Side-chain swaps in a minibinder against MoaE

Our target is molybdenum cofactor biosynthesis protein MoaE from Nitriliruptoria.

Here is its sequence: MTSPATRGRGPVPARTHAALTSEPLSTDAAHRFCADPAAGAVVVFVGAVREQSEGRAVTGLSYEAYVELANAQLVRLAEELALRDGITAVWMEHRVGSLGVEEPSVVVGVSAAHRPEAFAAAREGIDRLKAEVPIWKQEHWADGDAHWPGTT

And here is the starting minibinder: MLRVEGNRIYVDDVVFELTPEERKHPEGQKMYAFARQVADHIRGIGPDQKRRMAAEFRRIADNLDAAHRELVRRIAELLEAEAAASQ

Every structure and outcome we discuss is a prediction from a modeled complex, with nothing measured.

We begin with K30L+D65L, which is expected to hurt, so the starting binder remains the reference, our best design so far. There, binder K30 rests on target P134 and hydrogen-bonds to the I135 backbone, while binder D65 only grazes the target. Leucine's side chain cannot donate that bond, which may be why this design has no reliable placement.

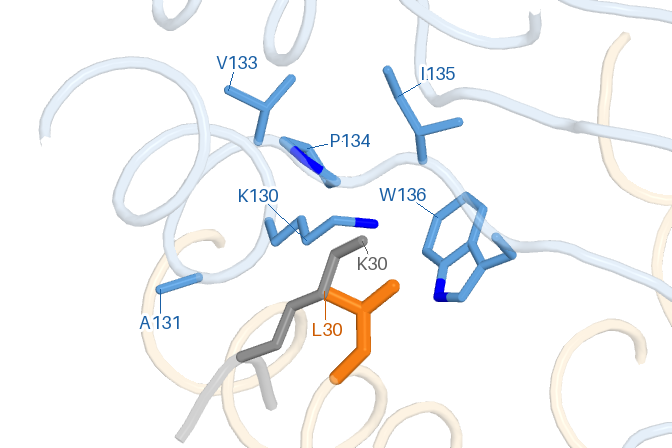
Binder swap K30L, old side chain gray and new orange, with target residues including P134 and I135 in blue. These views use one predicted model apiece and draw its polar contacts as dashes; the text follows the consensus of the predictions, so the two can differ.

K30R+L64K is also expected to hurt, and its binding mode is uncertain. Arginine keeps the charge of binder K30 but changes its shape, and lysine puts a charge where binder L64 lies against target W136. Either could be responsible.

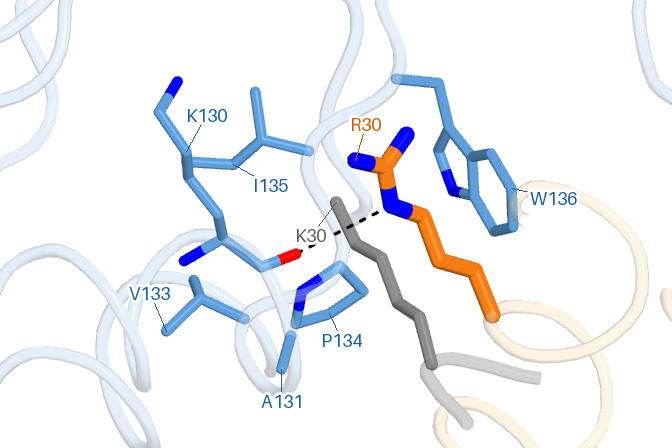
Binder swap K30R beside target P134, I135 and W136.

With K30S+N63D, we again expect harm and get no dependable pose. Serine is probably too short to reach the target's I135 backbone. Binder N63 hydrogen-bonds to target E64, so aspartate there would bring like charges together.

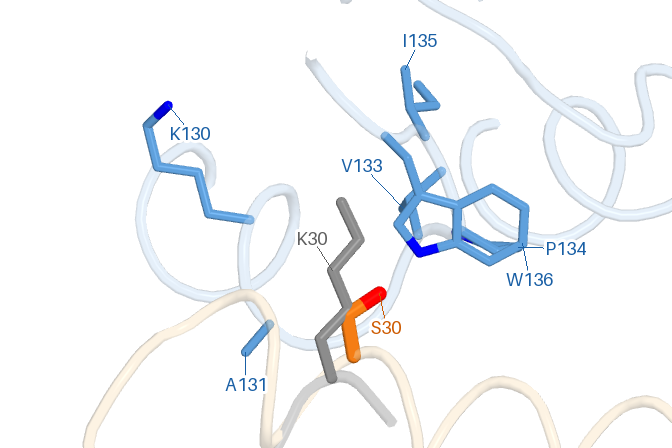
Binder swap K30S near target V133, P134 and I135.

Next, Q49H+E56L is expected to hurt. In the reference, binder Q49 skims target E68 and binder E56 leans on target Y66. Leucine might seem a reasonable neighbor for that ring, but without a trustworthy pose, the contacts offer no explanation.

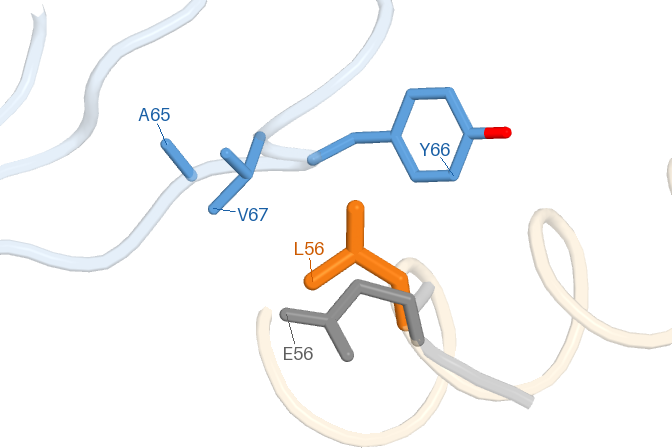
Binder swap E56L, overlaid on the reference pose, with target A65, Y66 and V67.

M53Y+E56Y+D65V is predicted to hurt as well. Binder M53 and E56 both meet target Y66, whereas binder D65 is peripheral. Two new rings may crowd that tyrosine, though the complex is too uncertain to show it.

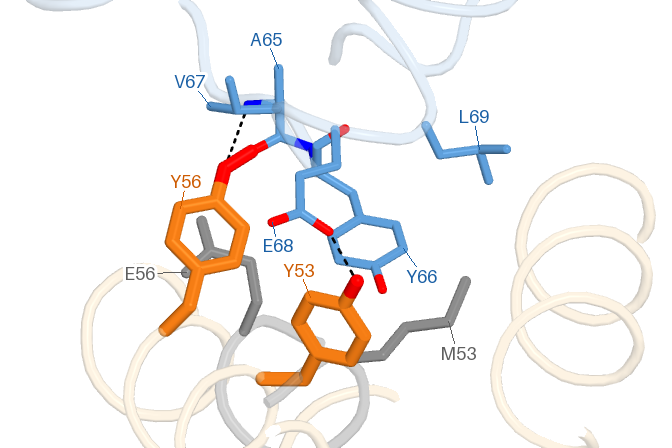
Binder swaps M53Y+E56Y around target Y66, E68 and L69.

Now consider K30R+M53K, which is expected to hurt. Arginine may fit poorly beside target P134, and lysine charges the nonpolar spot where binder M53 touches target Y66. With the placement unresolved, both remain suspects.

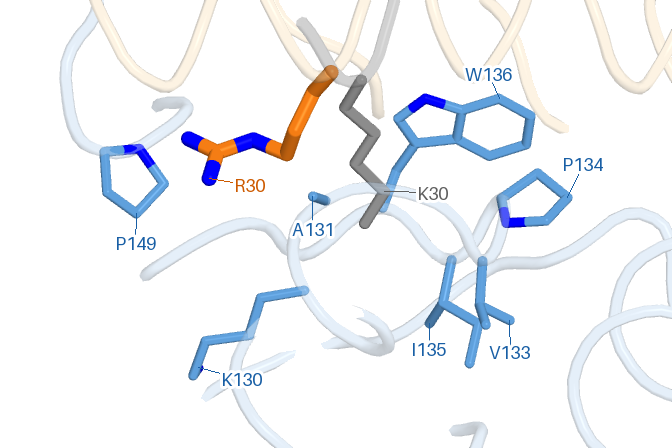
Binder swap K30R, overlaid on the reference pose, with target P134, I135 and W136.

We expect Q29Y+L64G to hurt, and this design cannot be placed with confidence. Binder Q29 hardly reaches target A131, but glycine removes the binder leucine that meets target W136 and may loosen its loop.

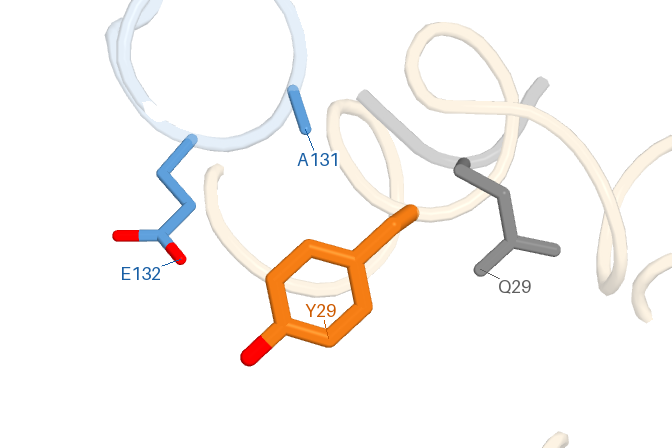
Binder swap Q29Y beside target A131 and E132.

E27D+I60Y is expected to hurt. Binder E27 only brushes target P149, while binder I60, in the third helix, nestles against target E64, A65 and W136. Tyrosine may be too bulky there, although we have no firm pose to check.

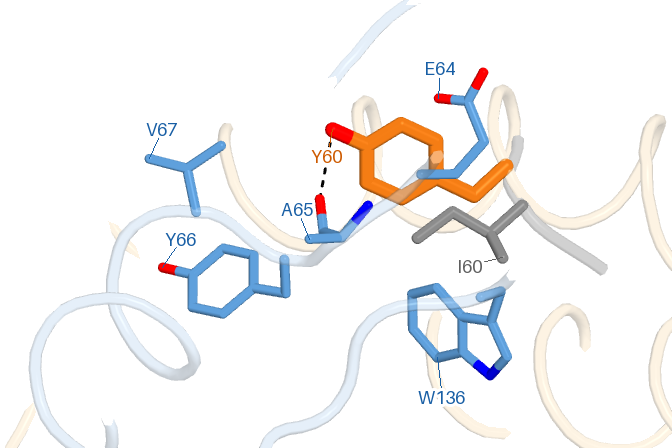
Binder swap I60Y near target E64, A65 and W136.

D13R+Q49E+D65E is expected to help greatly, and all three swaps enter the new reference. Binder position 13 has no lasting target contact before or after. Position 49 shifts its faint touch from target E68 to Y66, and position 65 stops grazing target W148 and T151. Elsewhere, binder K30 gains contact with target W136. These modest changes do not explain so large a gain, and we cannot credit any single swap.

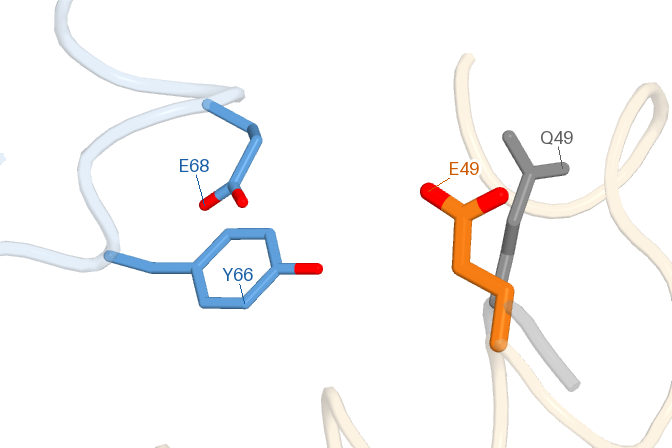
Binder swap Q49E near target Y66 and E68.

For P26W+F57W, the expectation is that it hurts badly. Binder P26 rests on target K130 and binder F57 on target Y66. With tryptophan at both, the model finds no convincing arrangement, perhaps because one or both sites lack room.

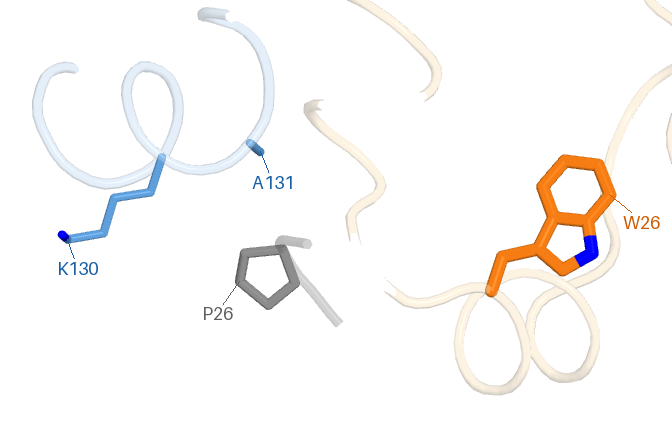
Binder swap P26W, overlaid on the reference pose, with target K130 and A131.

H68P+V72L is expected to help, and we carry both forward. In the binder's fourth helix, proline keeps histidine's contact with target W136, and its nonpolar ring may suit the indole better. Position 72 stays off the interface, so any effect is probably indirect. Binder K30 adds target V133, and binder M53 takes over from F34 against target L69. Binder Q37 moves its hydrogen bond from the backbone of target E132 to that of L69, and binder N63 leaves target Q138.

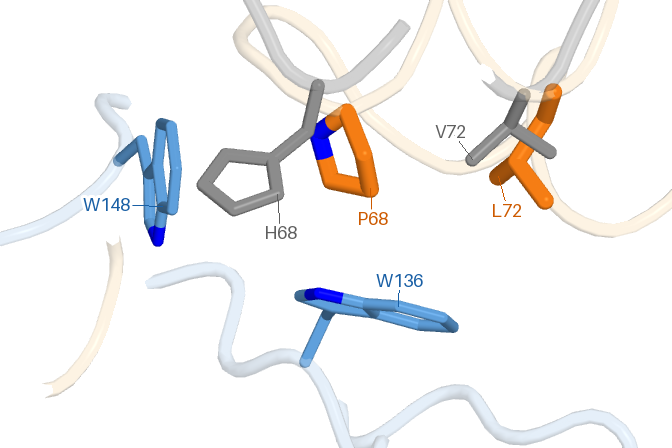
Binder swaps H68P+V72L with target W136 and W148.

We expect M53S+E65D to hurt severely. Serine hydrogen-bonds to target Y66 but gives up methionine's packing against Y66 and L69. In the current reference, binder E65 lies against target Q138 and makes a backbone hydrogen bond to it, whereas aspartate sits by target A146. Other contacts reshuffle, apparently without making up for these losses.

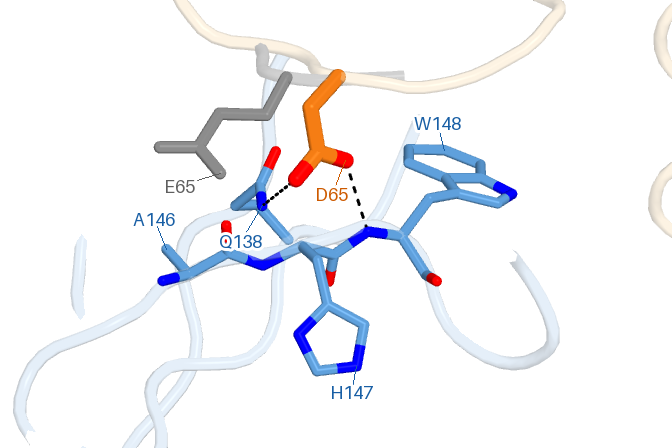
Binder swap E65D near target Q138, A146 and W148.

Q29R+P47D+A76R is expected to hurt a great deal. Binder Q29 sits against target A131, which arginine only skims, and the other two positions have no steady contact. Binder P26 also loses target K130, and binder E65 its bond to target Q138, suggesting that the edges of the interface loosen.

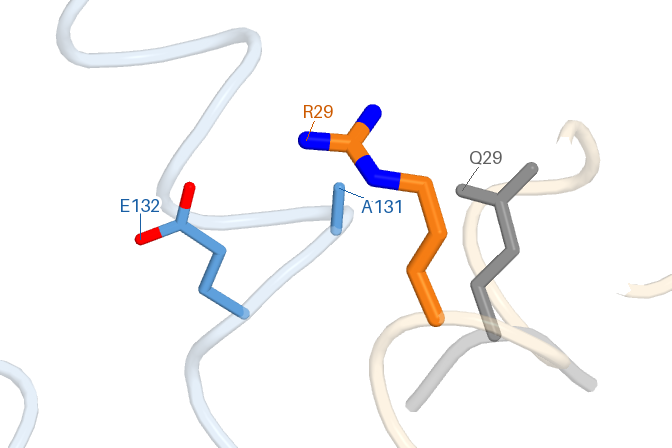
Binder swap Q29R beside target A131 and E132.

D12G+H41W is expected to help and becomes the reference. In the binder's second helix, H41 touches only target L69, while tryptophan spreads over E68, L69 and A72. Binder M31 gains target W136, and binder F34 regains target L69 as M53 lets it go. Binder Q37 returns its bond to the target's E132 backbone. The broad ring is the likelier cause, since loop position 12 stays clear of the target, but the swaps are not tested separately.

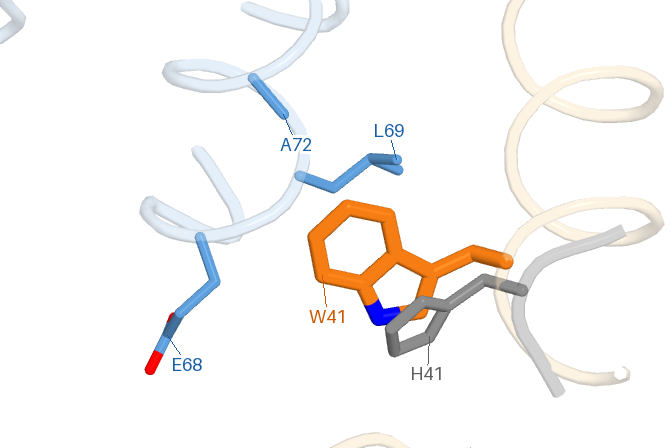
Binder swap H41W with target E68, L69 and A72.

Then comes V38M+W41Y+E65V, which is expected to hurt. Methionine reaches target L69, but tyrosine loses the tryptophan's hold on that helix. Valine trades target Q138 for H147 and W148, and other binder residues also gather on W148. Those new contacts seem a poor exchange.

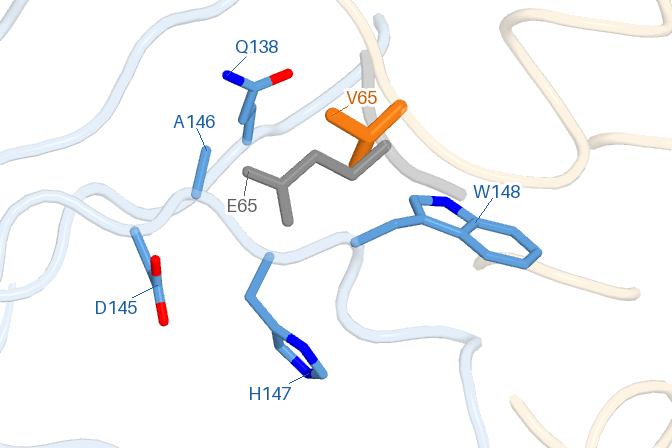
Binder swap E65V near target Q138, H147 and W148.

F34M+Q37N+L64S is expected to hurt sharply. Methionine keeps target P134 and W136 but misses L69. The shorter asparagine bonds to target Q73 instead of the E132 backbone, and serine abandons target W136. Binder N63 also loses its bond to target E64. Each swap removes something, so the blame may be shared.

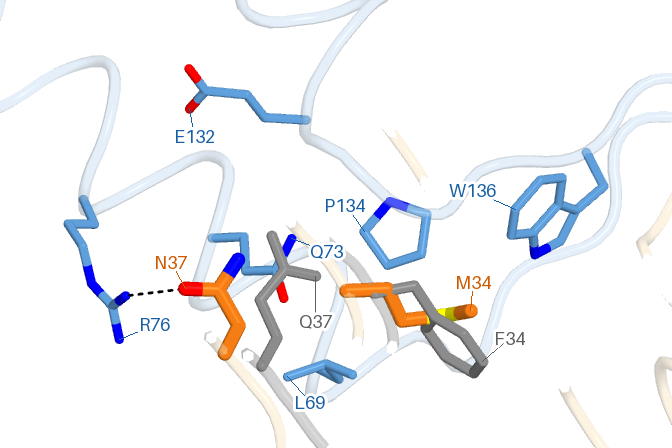
Binder swaps F34M+Q37N with target L69, Q73, E132, P134 and W136.

With K30E+L64F+E65G, we expect heavy harm, and the pose is unreliable. Binder K30 lies along target A131, V133, P134 and W136 and bonds to the I135 backbone. Glutamate reverses its charge and cannot donate that bond. This is a plausible cause, though the loop swaps could also disturb target W136 and Q138.

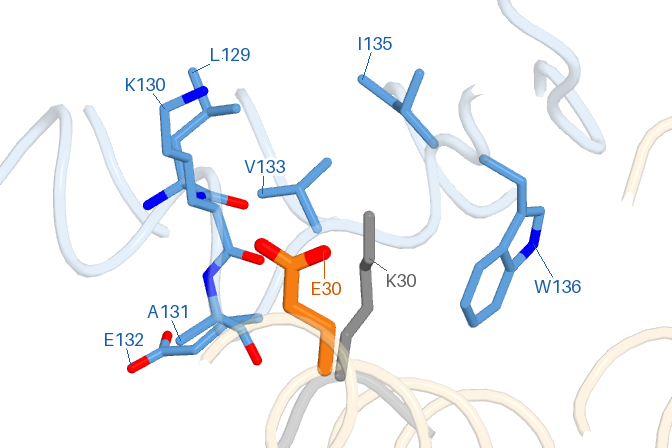
Binder swap K30E, overlaid on the reference pose, with target A131, V133, I135 and W136.

W41F+L64P is expected to hurt greatly. Phenylalanine keeps target E68 and L69 but exchanges A72 for Y66. Proline loses leucine's contact with target W136 and may distort the loop. Farther away, the binder's second helix gives up contacts with target K130 and A131, hinting at a wider shift.

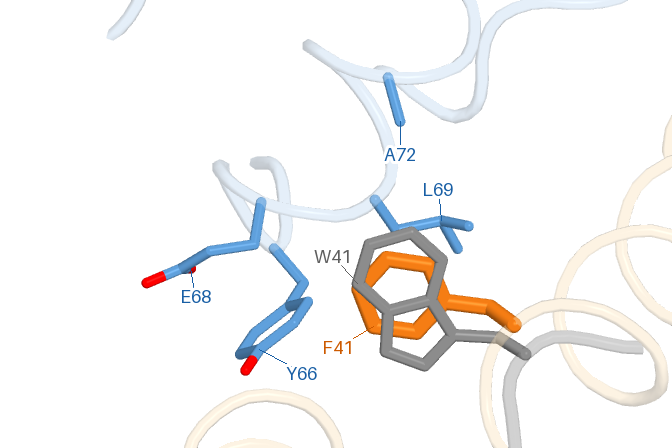
Binder swap W41F with target Y66, E68, L69 and A72.

Q29K+F57A is expected to hurt. Lysine preserves the contact with target A131, but alanine no longer reaches target Y66, so the missing ring is the likelier cause. Meanwhile, binder I60 replaces M31 against target W136.

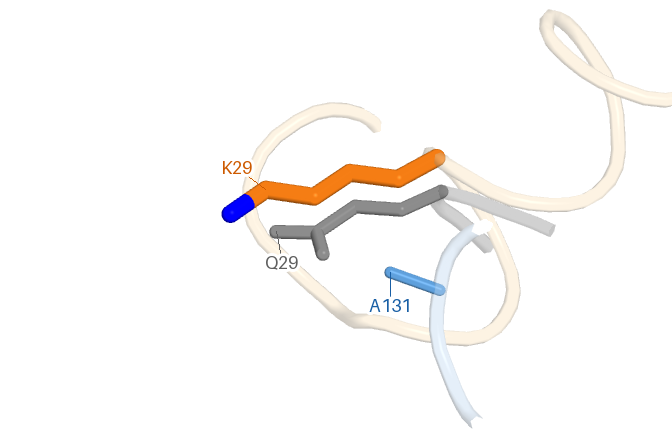
Binder swap Q29K beside target A131.

Our best design overall therefore carries D12G+D13R+H41W+Q49E+D65E+H68P+V72L. It is predicted to bind far better than the start, and its interface is modeled with confidence.

Here is its sequence: MLRVEGNRIYVGRVVFELTPEERKHPEGQKMYAFARQVADWIRGIGPDEKRRMAAEFRRIADNLEAAPRELLRRIAELLEAEAAASQ

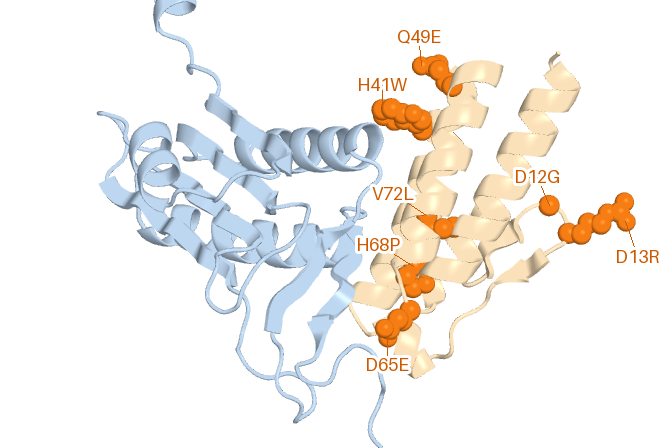
The final complex, target pale blue and binder pale orange, with side chains that differ from the start as orange spheres.

So what does this target want? Every design changes several positions, so the lessons are inferences. On the binder's second helix, the predictions favor lysine at 30 to reach the target's I135 backbone, phenylalanine at 34 across target L69, P134 and W136, glutamine at 37 for the E132 backbone, and tryptophan at 41 over target E68, L69 and A72.

On the third helix, they favor keeping binder M53, E56, F57 and I60 as a mostly nonpolar cradle for target Y66, with binder R59 and N63 as polar partners for target E64. Beyond it, they favor nonpolar L64 and P68 against target W136, and binder E65 beside target Q138.

The predictions disfavor designs that replace binder K30 or L64, even when the swap is as mild as lysine to arginine. They also argue against crowding target Y66 with bigger rings, stripping away its packing, or shrinking the ring at binder position 41.